Design review of a minibinder against a LysR family substrate-binding protein

The starting design is a 71-residue minibinder that lays its first strand alongside a strand of the target, a LysR family transcriptional regulator substrate-binding protein from Actinomycetes. Every structure and binding outcome here comes from computation rather than experiment.

Target sequence: MGVSLQAVIDEPLLAVMPADAPLVTRPPGRADIPLAELRDRPLISLPRGTGVRGALDRACARAGFQPRIAFEAAAPHLLARLAARGLGVAVLPASSTGTAPALGMRTLTITQPALRARIALAWRTGGPGGLAARTLLKQLRTSW

Starting binder sequence: PTFDLVIFVDDAPGGAELTLIDLSDPDDIRTVRLPATVEYGLRIFRAALEGHDGIEQLAALVEELREEDRQ

The predicted pose of the binder on its target:
């Protein structure tokens, strides 16, 4: 018996902050931010175990620092709202940032390294034997 | 491919089971057991991706859906 996998999330992580924040205005018109520039800044992140947080933690560790997590919240829209209040830089997957411009927020691509969240769905090859799990798996495989 | 989180779906008594494996913290393996509810699978899955708070929200959602089904 083997294990089958399907990537269900594979997208860049973005830094989200108000359009008037110094990080965005210096230099004007920047589209990205090196990871090292997030060192020692208050960050707003998803909890541990979410894949997104793990990707951030791992990238910071490789760069020689630990992220300063000033606020933690389970919902991406709450992270954006905290960032809009100037409480820190939110780190979010790109799919969660669609309303940022309407809120007066900028999104910067995190670089050096580029950060991505990669999440997989897995099951035993051939699928689960019971109807309930097979039905759930079918739903999850087709909803991304 | 390298993943940050793997979500394994399998059988469980009375339904299905999701096992969340955080590859950045190998001691963080969490299991959520679900009734067979097709209509709510995506919402439950996304709540589970929000970590331990997501797991608590998932449990509350399942109870709410069971109450609605009784109406």
């Amino acid at each position: 018996m083997g294990v089958s996998l399907q990537a269900v999330i594979d997208e860049p992580l973005l830094a989200v902050m108000p359009a008037d924040a110094p990080l965005v205005t210096r230099p004007p018109g920047r589209a990205d931010i090196p990871l090292a520039e997030l060192r020692d800044r208050p960050l707003i992140s998803l909890p541990r175990g979410t894949g997104v947080r793990g990707a951030l933690d791992r990238a910071c560790a490789r760069a020689g620092f630990q992220p300063r997590i000033a606020f933690e919240a389970a919902a991406p829209h709450l992270l954006a709202r905290l960032a809009a209040r100037g409480l820190g830089v939110a780190v979010l997957p790109a799919s969660s940032t669609g309303t940022a411009p309407a809120l007066g927020m900028r999104t910067l691509t995190i670089t050096q390294p580029a950060l991505r969240a990669r999440i997989a769905l897995a099951w035993r090859t051939g699928g689960p034997g019971g109807l309930a799990a097979r039905t759930l798996l079918k739903q999850l495989r087709t909803s991304w | 491919p390298t993943f940050d989180l793997v979500i394994f779906v399998d059988d469980a008594p009375g339904g299905a089971e999701l096992t969340l494996i955080d590859l950045s913290d190998p001691d963080d393996i969490r299991t959520v057991r679900l009734p067979a509810t097709v209509e709510y699978g995506l919402r439950i899955f996304r709540a589970a991706l929000e970590g331990h708070d997501g797991i608590e929200q998932l449990a509350a959602l399942v109870e709410e859906l069971r109450e609605e089904d009784r109406q």

Binder L5, I7 and V9 make backbone hydrogen bonds with target R118, A120 and A122, while binder F3 and F8 rest against the target's strands. At one end of this pairing, binder D4 forms a salt bridge with target R58, and at the other, binder D10 and D11 pair with target R124. The binder's first helix lies against target L121, T135, L140 and W144. This design is the first baseline.

1. With V62F in place, the binder is predicted to bind the target about as well as the baseline. Position 62 lies in the binder's second helix, where neither valine nor phenylalanine keeps a steady contact with the target. The added ring apparently has nothing to engage, and V62 stays.

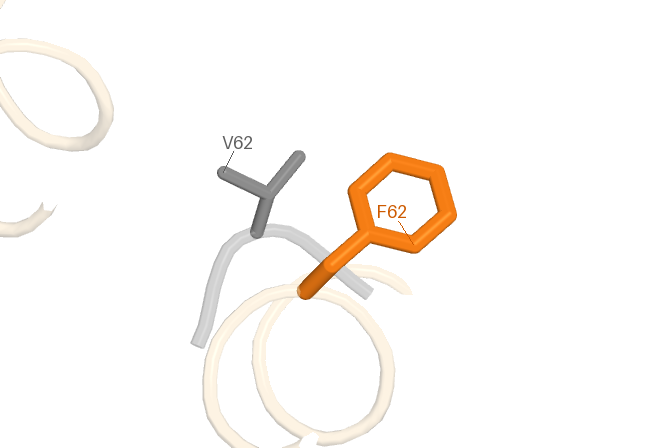
V62F is shown with the old side chain in gray and the new in orange, with no target residue (blue in close-ups) near enough to draw. Each close-up shows one of several predicted models, with close polar atoms joined by dashes; the text goes by what most predictions agree on, which may be fewer bonds.

2. After A36V, in the binder's third strand, the predicted affinity is far higher. Alanine only grazes target A132, whereas valine grazes target L136. Elsewhere, binder F3 gains contact with target L5, binder V9 meets target L136, and the backbone of binder S24 hydrogen-bonds to target R58, while contacts with target G49, T50 and A55 are lost. Valine's own contact is so light that the gain may come from a resettling of the wider interface. This mutant becomes the baseline.

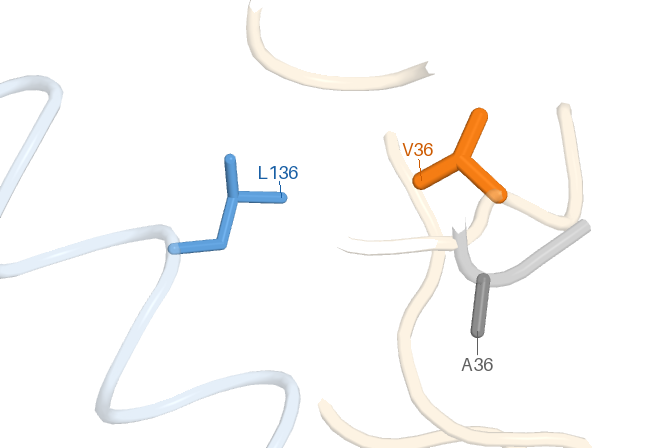
A36V is shown beside target L136, with the old binder laid onto the new pose.

3. According to the prediction, the L42R mutant binds much as the baseline does. Leucine, in the binder's first helix, sits against target L136 and Q139, while arginine only skims these and target L140. Binder F45 gains contact with target L121, and binder F3 loses target L5. These changes may offset one another, and L42 stays.

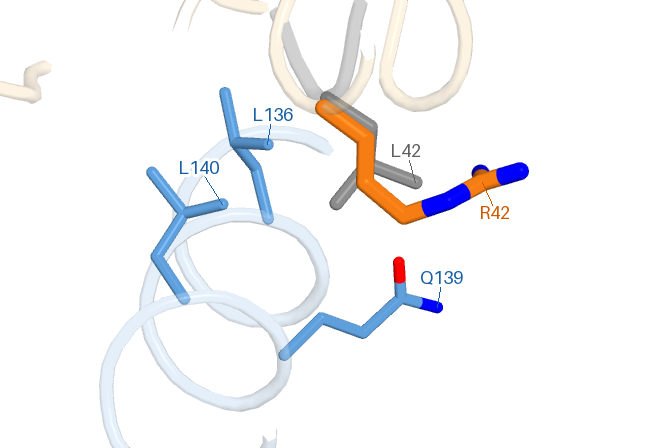
L42R is shown with target L136, Q139 and L140.

4. With S24A in place, the binder is expected to bind better than the baseline. This loop residue hydrogen-bonds to target R58 through its backbone, so the bond survives removal of the serine hydroxyl. Elsewhere, binder D53 loses a hydrogen bond to the backbone of target G51. The contacts do not explain the improvement. S24A joins A36V in the baseline.

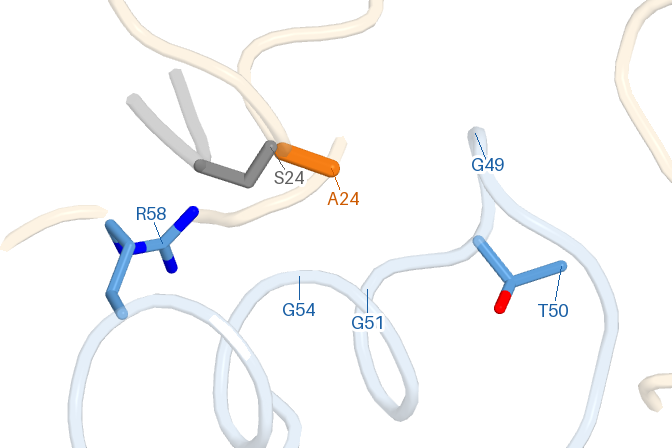
S24A is shown with target G49, T50, G51, G54 and R58.

5. After F45V, the modelled affinity is about the same. From the binder's first helix, phenylalanine spans a hydrophobic patch of target V8, L121, L140 and W144, of which valine reaches only L140. However, binder I7 now meets target L121 and binder L42 meets target L140, so other side chains may compensate for the missing ring. The baseline keeps F45.

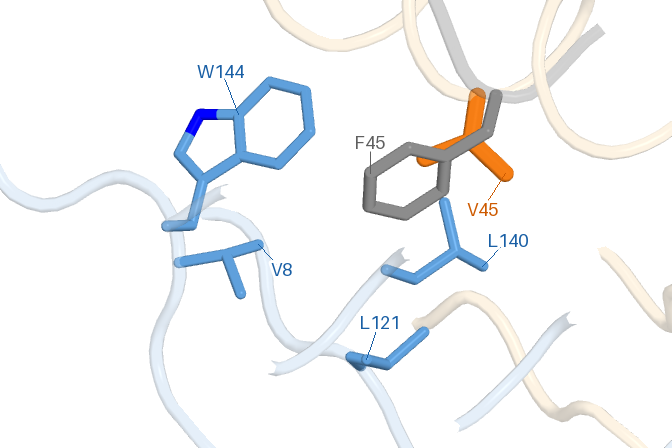
F45V is shown with target V8, L121, L140 and W144.

6. The G51E mutant is predicted to bind better than the baseline. At the end of the binder's first helix, glycine lightly touches target A74, A75 and P76, and glutamate is in similarly light contact with target L46, A75 and P76. No salt bridge appears, so the contacts offer little explanation, though glutamate may steady the helix better than flexible glycine does. G51E is carried forward with A36V and S24A.

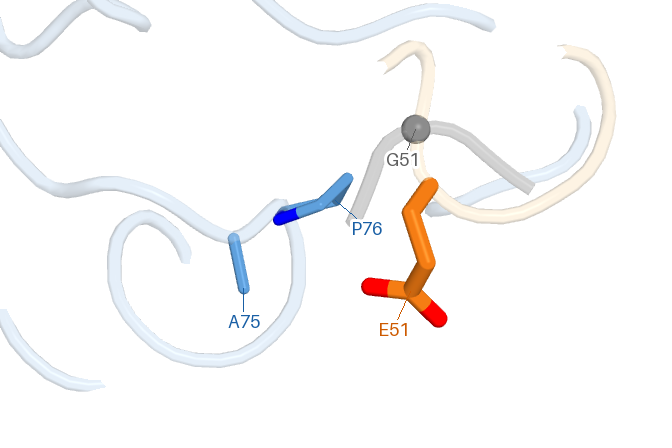
G51E is shown beside target A75 and P76.

7. With D10S in the first strand, the binder is predicted to bind far worse. Aspartate forms a salt bridge with target R124, whereas neutral serine merely brushes target R124 and G129. The pose shifts, taking binder V9 off target L136 and L137 and binder D11 off target P128. New contacts with target T50, A55 and L121 do not make up the loss. The charge pair probably holds this end of the strand in position, and D10 stays.

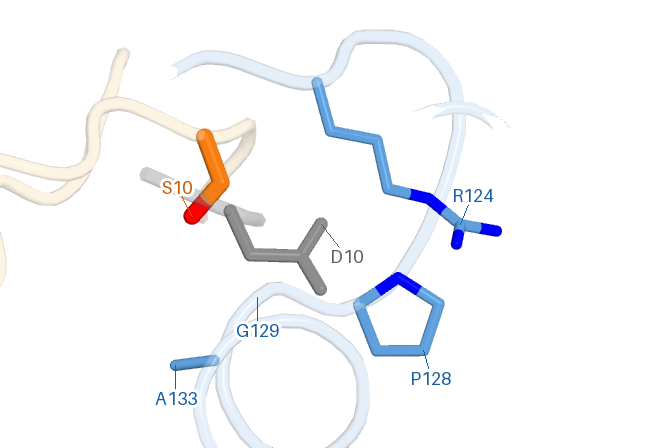
D10S is shown with target R124, P128, G129 and A133.

8. After H52N, the computed affinity is lower. Histidine, in the loop following the binder's first helix, rests against target V52 and P93. Asparagine gives up both and contacts target L46 instead. The flat imidazole ring likely covers this nonpolar surface better than a smaller amide can, and the baseline keeps H52.

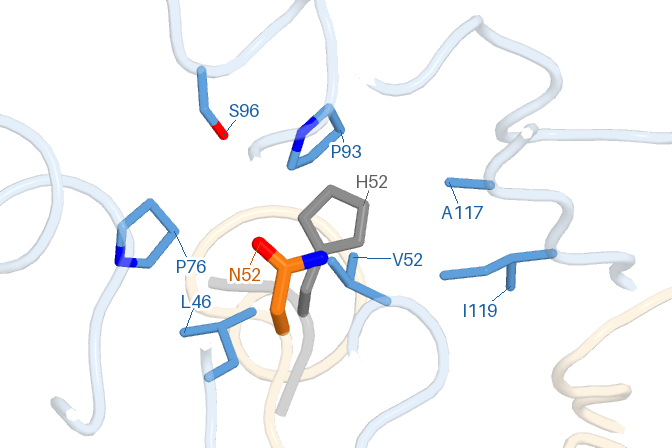
H52N is shown among target residues including L46, V52, P76 and P93.

9. According to the prediction, the P26D mutant binds about as well as the baseline. The binder's loop proline makes only glancing contact with target R58, while aspartate forms a salt bridge with target R62. The cost of stripping water from the charges, or of losing proline's rigidity, may cancel the new attraction. P26 is retained.

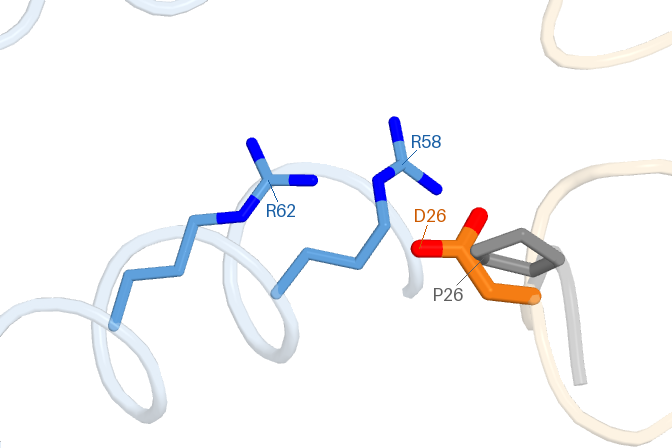
P26D is shown with target R58 and R62.

10. With V36W in place, the binder is expected to bind far worse. Valine's light contact with target L136 gives way to a light contact between tryptophan and target A132, and the pose shifts. Binder F8 loses target R124, binder V9 loses target L136, and binder A24 loses its backbone bond to target R58, although contacts form with target G49, A55 and L121. Since alanine also fares far worse than valine, this strand position seems to need moderate bulk to seat the binder. V36 stays.

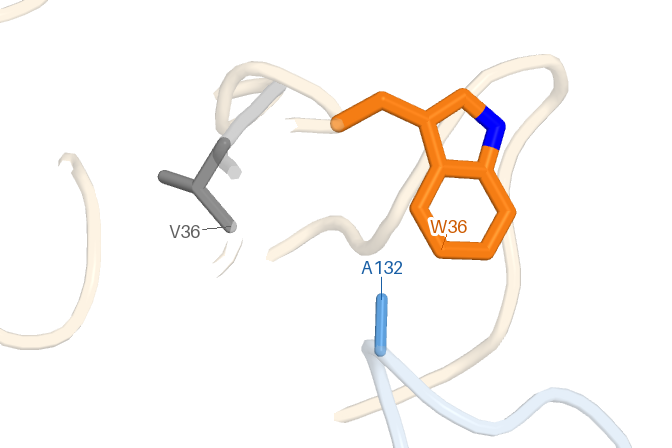
V36W is shown beside target A132, with the old binder laid onto the new pose.

11. After F8D, the predicted affinity is far lower. Phenylalanine projects from the binder's first strand onto target V3, A122, W123 and R124. The mutant cannot be placed reliably on the target, so its contacts are unknown. A short, charged side chain is presumably a poor substitute for a broad ring on this largely nonpolar surface, even with an arginine nearby. F8 is retained.

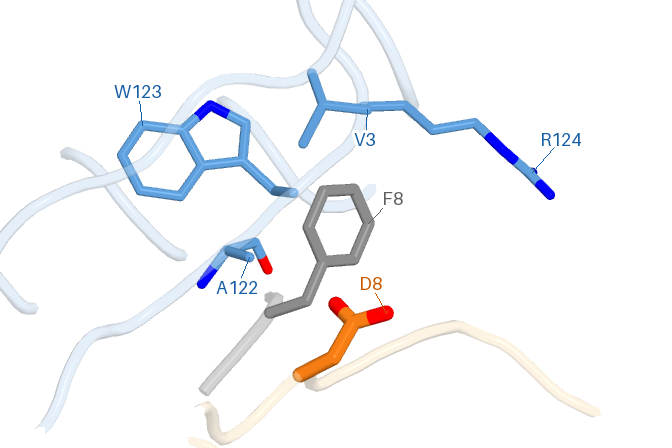
F8D is shown with target V3, A122, W123 and R124.

12. The G15I mutant is predicted to bind much like the baseline. Glycine in this binder loop skims target A132 and A133, and isoleucine skims only A132. Binder A16 gains contact with target A132, while binder V9 loses target L136. The extra hydrophobic bulk appears to find little to bury itself against, and G15 stays.

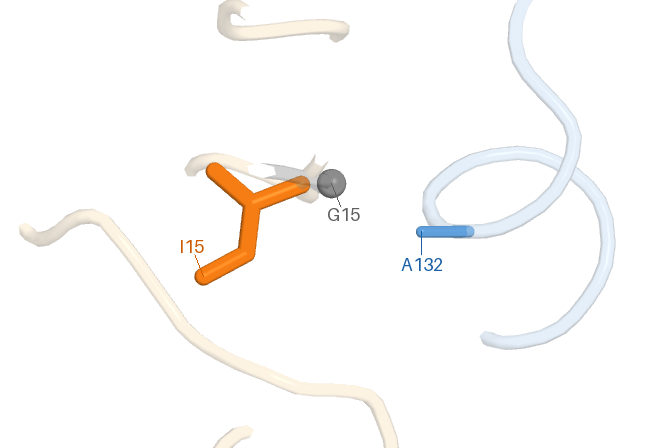
G15I is shown beside target A132.

13. With F45M in place, modelled binding is about the same. Methionine keeps the phenylalanine's contacts with target L140 and W144 but loses target V8 and L121. Together with the valine mutant, this suggests that the helix position accepts hydrophobic side chains of varied size and shape. The baseline keeps F45.

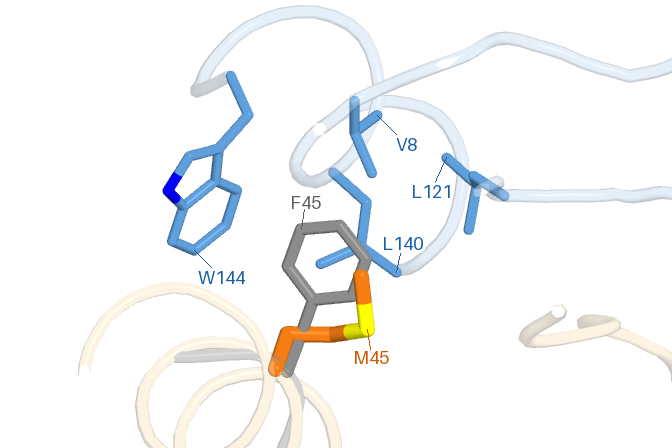
F45M is shown with target V8, L121, L140 and W144.

14. After D10I, the computed affinity is far lower. Isoleucine cannot replace the aspartate's salt bridge with target R124, and no dependable bound arrangement emerges. Both a small polar residue and a strand-favoring hydrophobic one do badly here, which points to the carboxylate as the important feature. D10 stays.

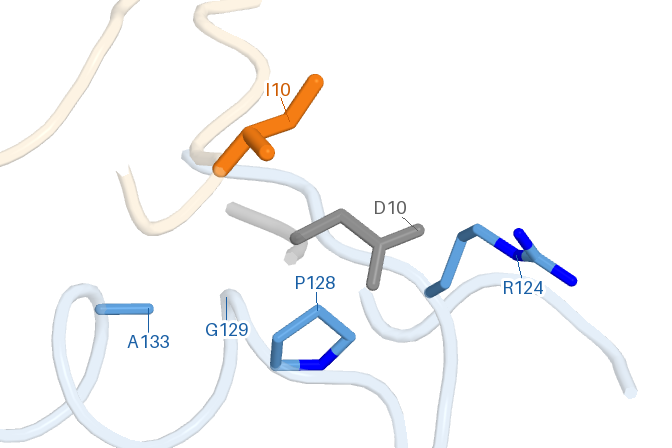
D10I is shown with target R124, P128, G129 and A133.

15. According to the prediction, the E51W mutant binds worse than the baseline. Tryptophan sits firmly against target A75 and P76, where glutamate only brushes these and target L46, so closer contact does not account for the result. Glutamate's advantage over both glycine and tryptophan may reflect a preference for a polar, helix-forming residue at this helix end. E51 is retained.

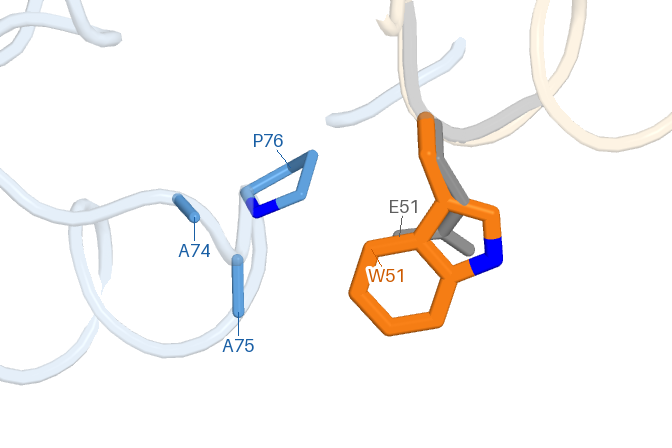
E51W is shown with target A74, A75 and P76.

16. With L49I in the first helix, the binder is expected to bind about as well as before. Leucine contacts target V8, I9, I119 and W144, while isoleucine keeps only I9 and I119. Binder F8 also loses target R124, and binder F45 loses target L121. The remaining hydrophobic contact seems sufficient, but the mutation brings no clear gain and L49 stays.

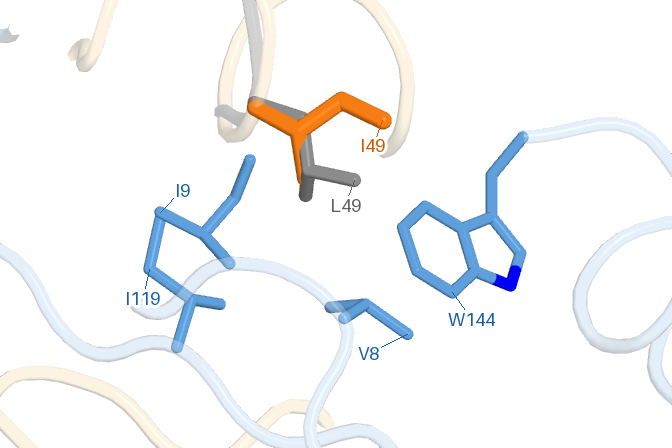
L49I is shown with target V8, I9, I119 and W144.

17. After F3W, the predicted affinity is essentially unchanged. In the loop before the binder's first strand, either ring lies against target L5, A7, R118, I119 and A120. Binder D4 adds some packing against target R118, but the larger ring engages no new residue, suggesting that phenylalanine already covers the useful surface. F3 is retained.

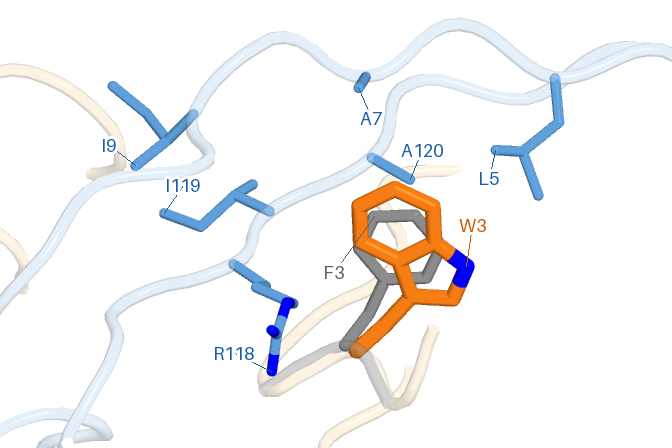
F3W is shown with target L5, A7, I9, R118, I119 and A120.

The best design overall carries A36V, S24A and G51E. It is predicted to bind far better than the starting design, and its interface is modelled with confidence.

Final binder sequence: PTFDLVIFVDDAPGGAELTLIDLADPDDIRTVRLPVTVEYGLRIFRAALEEHDGIEQLAALVEELREEDRQ

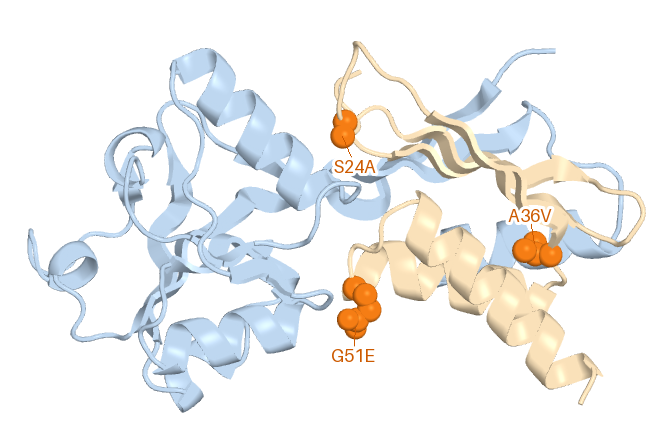
The final complex is shown with the target in pale blue, the binder in pale orange and the side chains that differ from the start as orange spheres.

For this target, the predictions favor a binder strand that pairs with the backbone of target R118, A120 and A122. The side chains that most clearly carry the interface are binder F8, an aromatic ring over target V3, A122 and W123, and binder D10, a carboxylate facing target R124. The predictions also favor a medium-sized branched residue at binder position 36, histidine at 52, alanine at 24 and glutamate at 51, though contacts do not explain the last two. The other hydrophobic contacts tested look more forgiving, with binder position 3 accepting phenylalanine or tryptophan, 45 accepting phenylalanine, valine or methionine, and 49 accepting leucine or isoleucine, while 42 tolerates even arginine.

The changes to avoid, by the same predictions, are removing the charge at binder position 10, replacing the ring at 8 with aspartate or at 52 with asparagine, and placing tryptophan at 36 or 51. Extra hydrophobic bulk at binder positions 15 and 62, or a salt bridge from 26, brings no predicted benefit.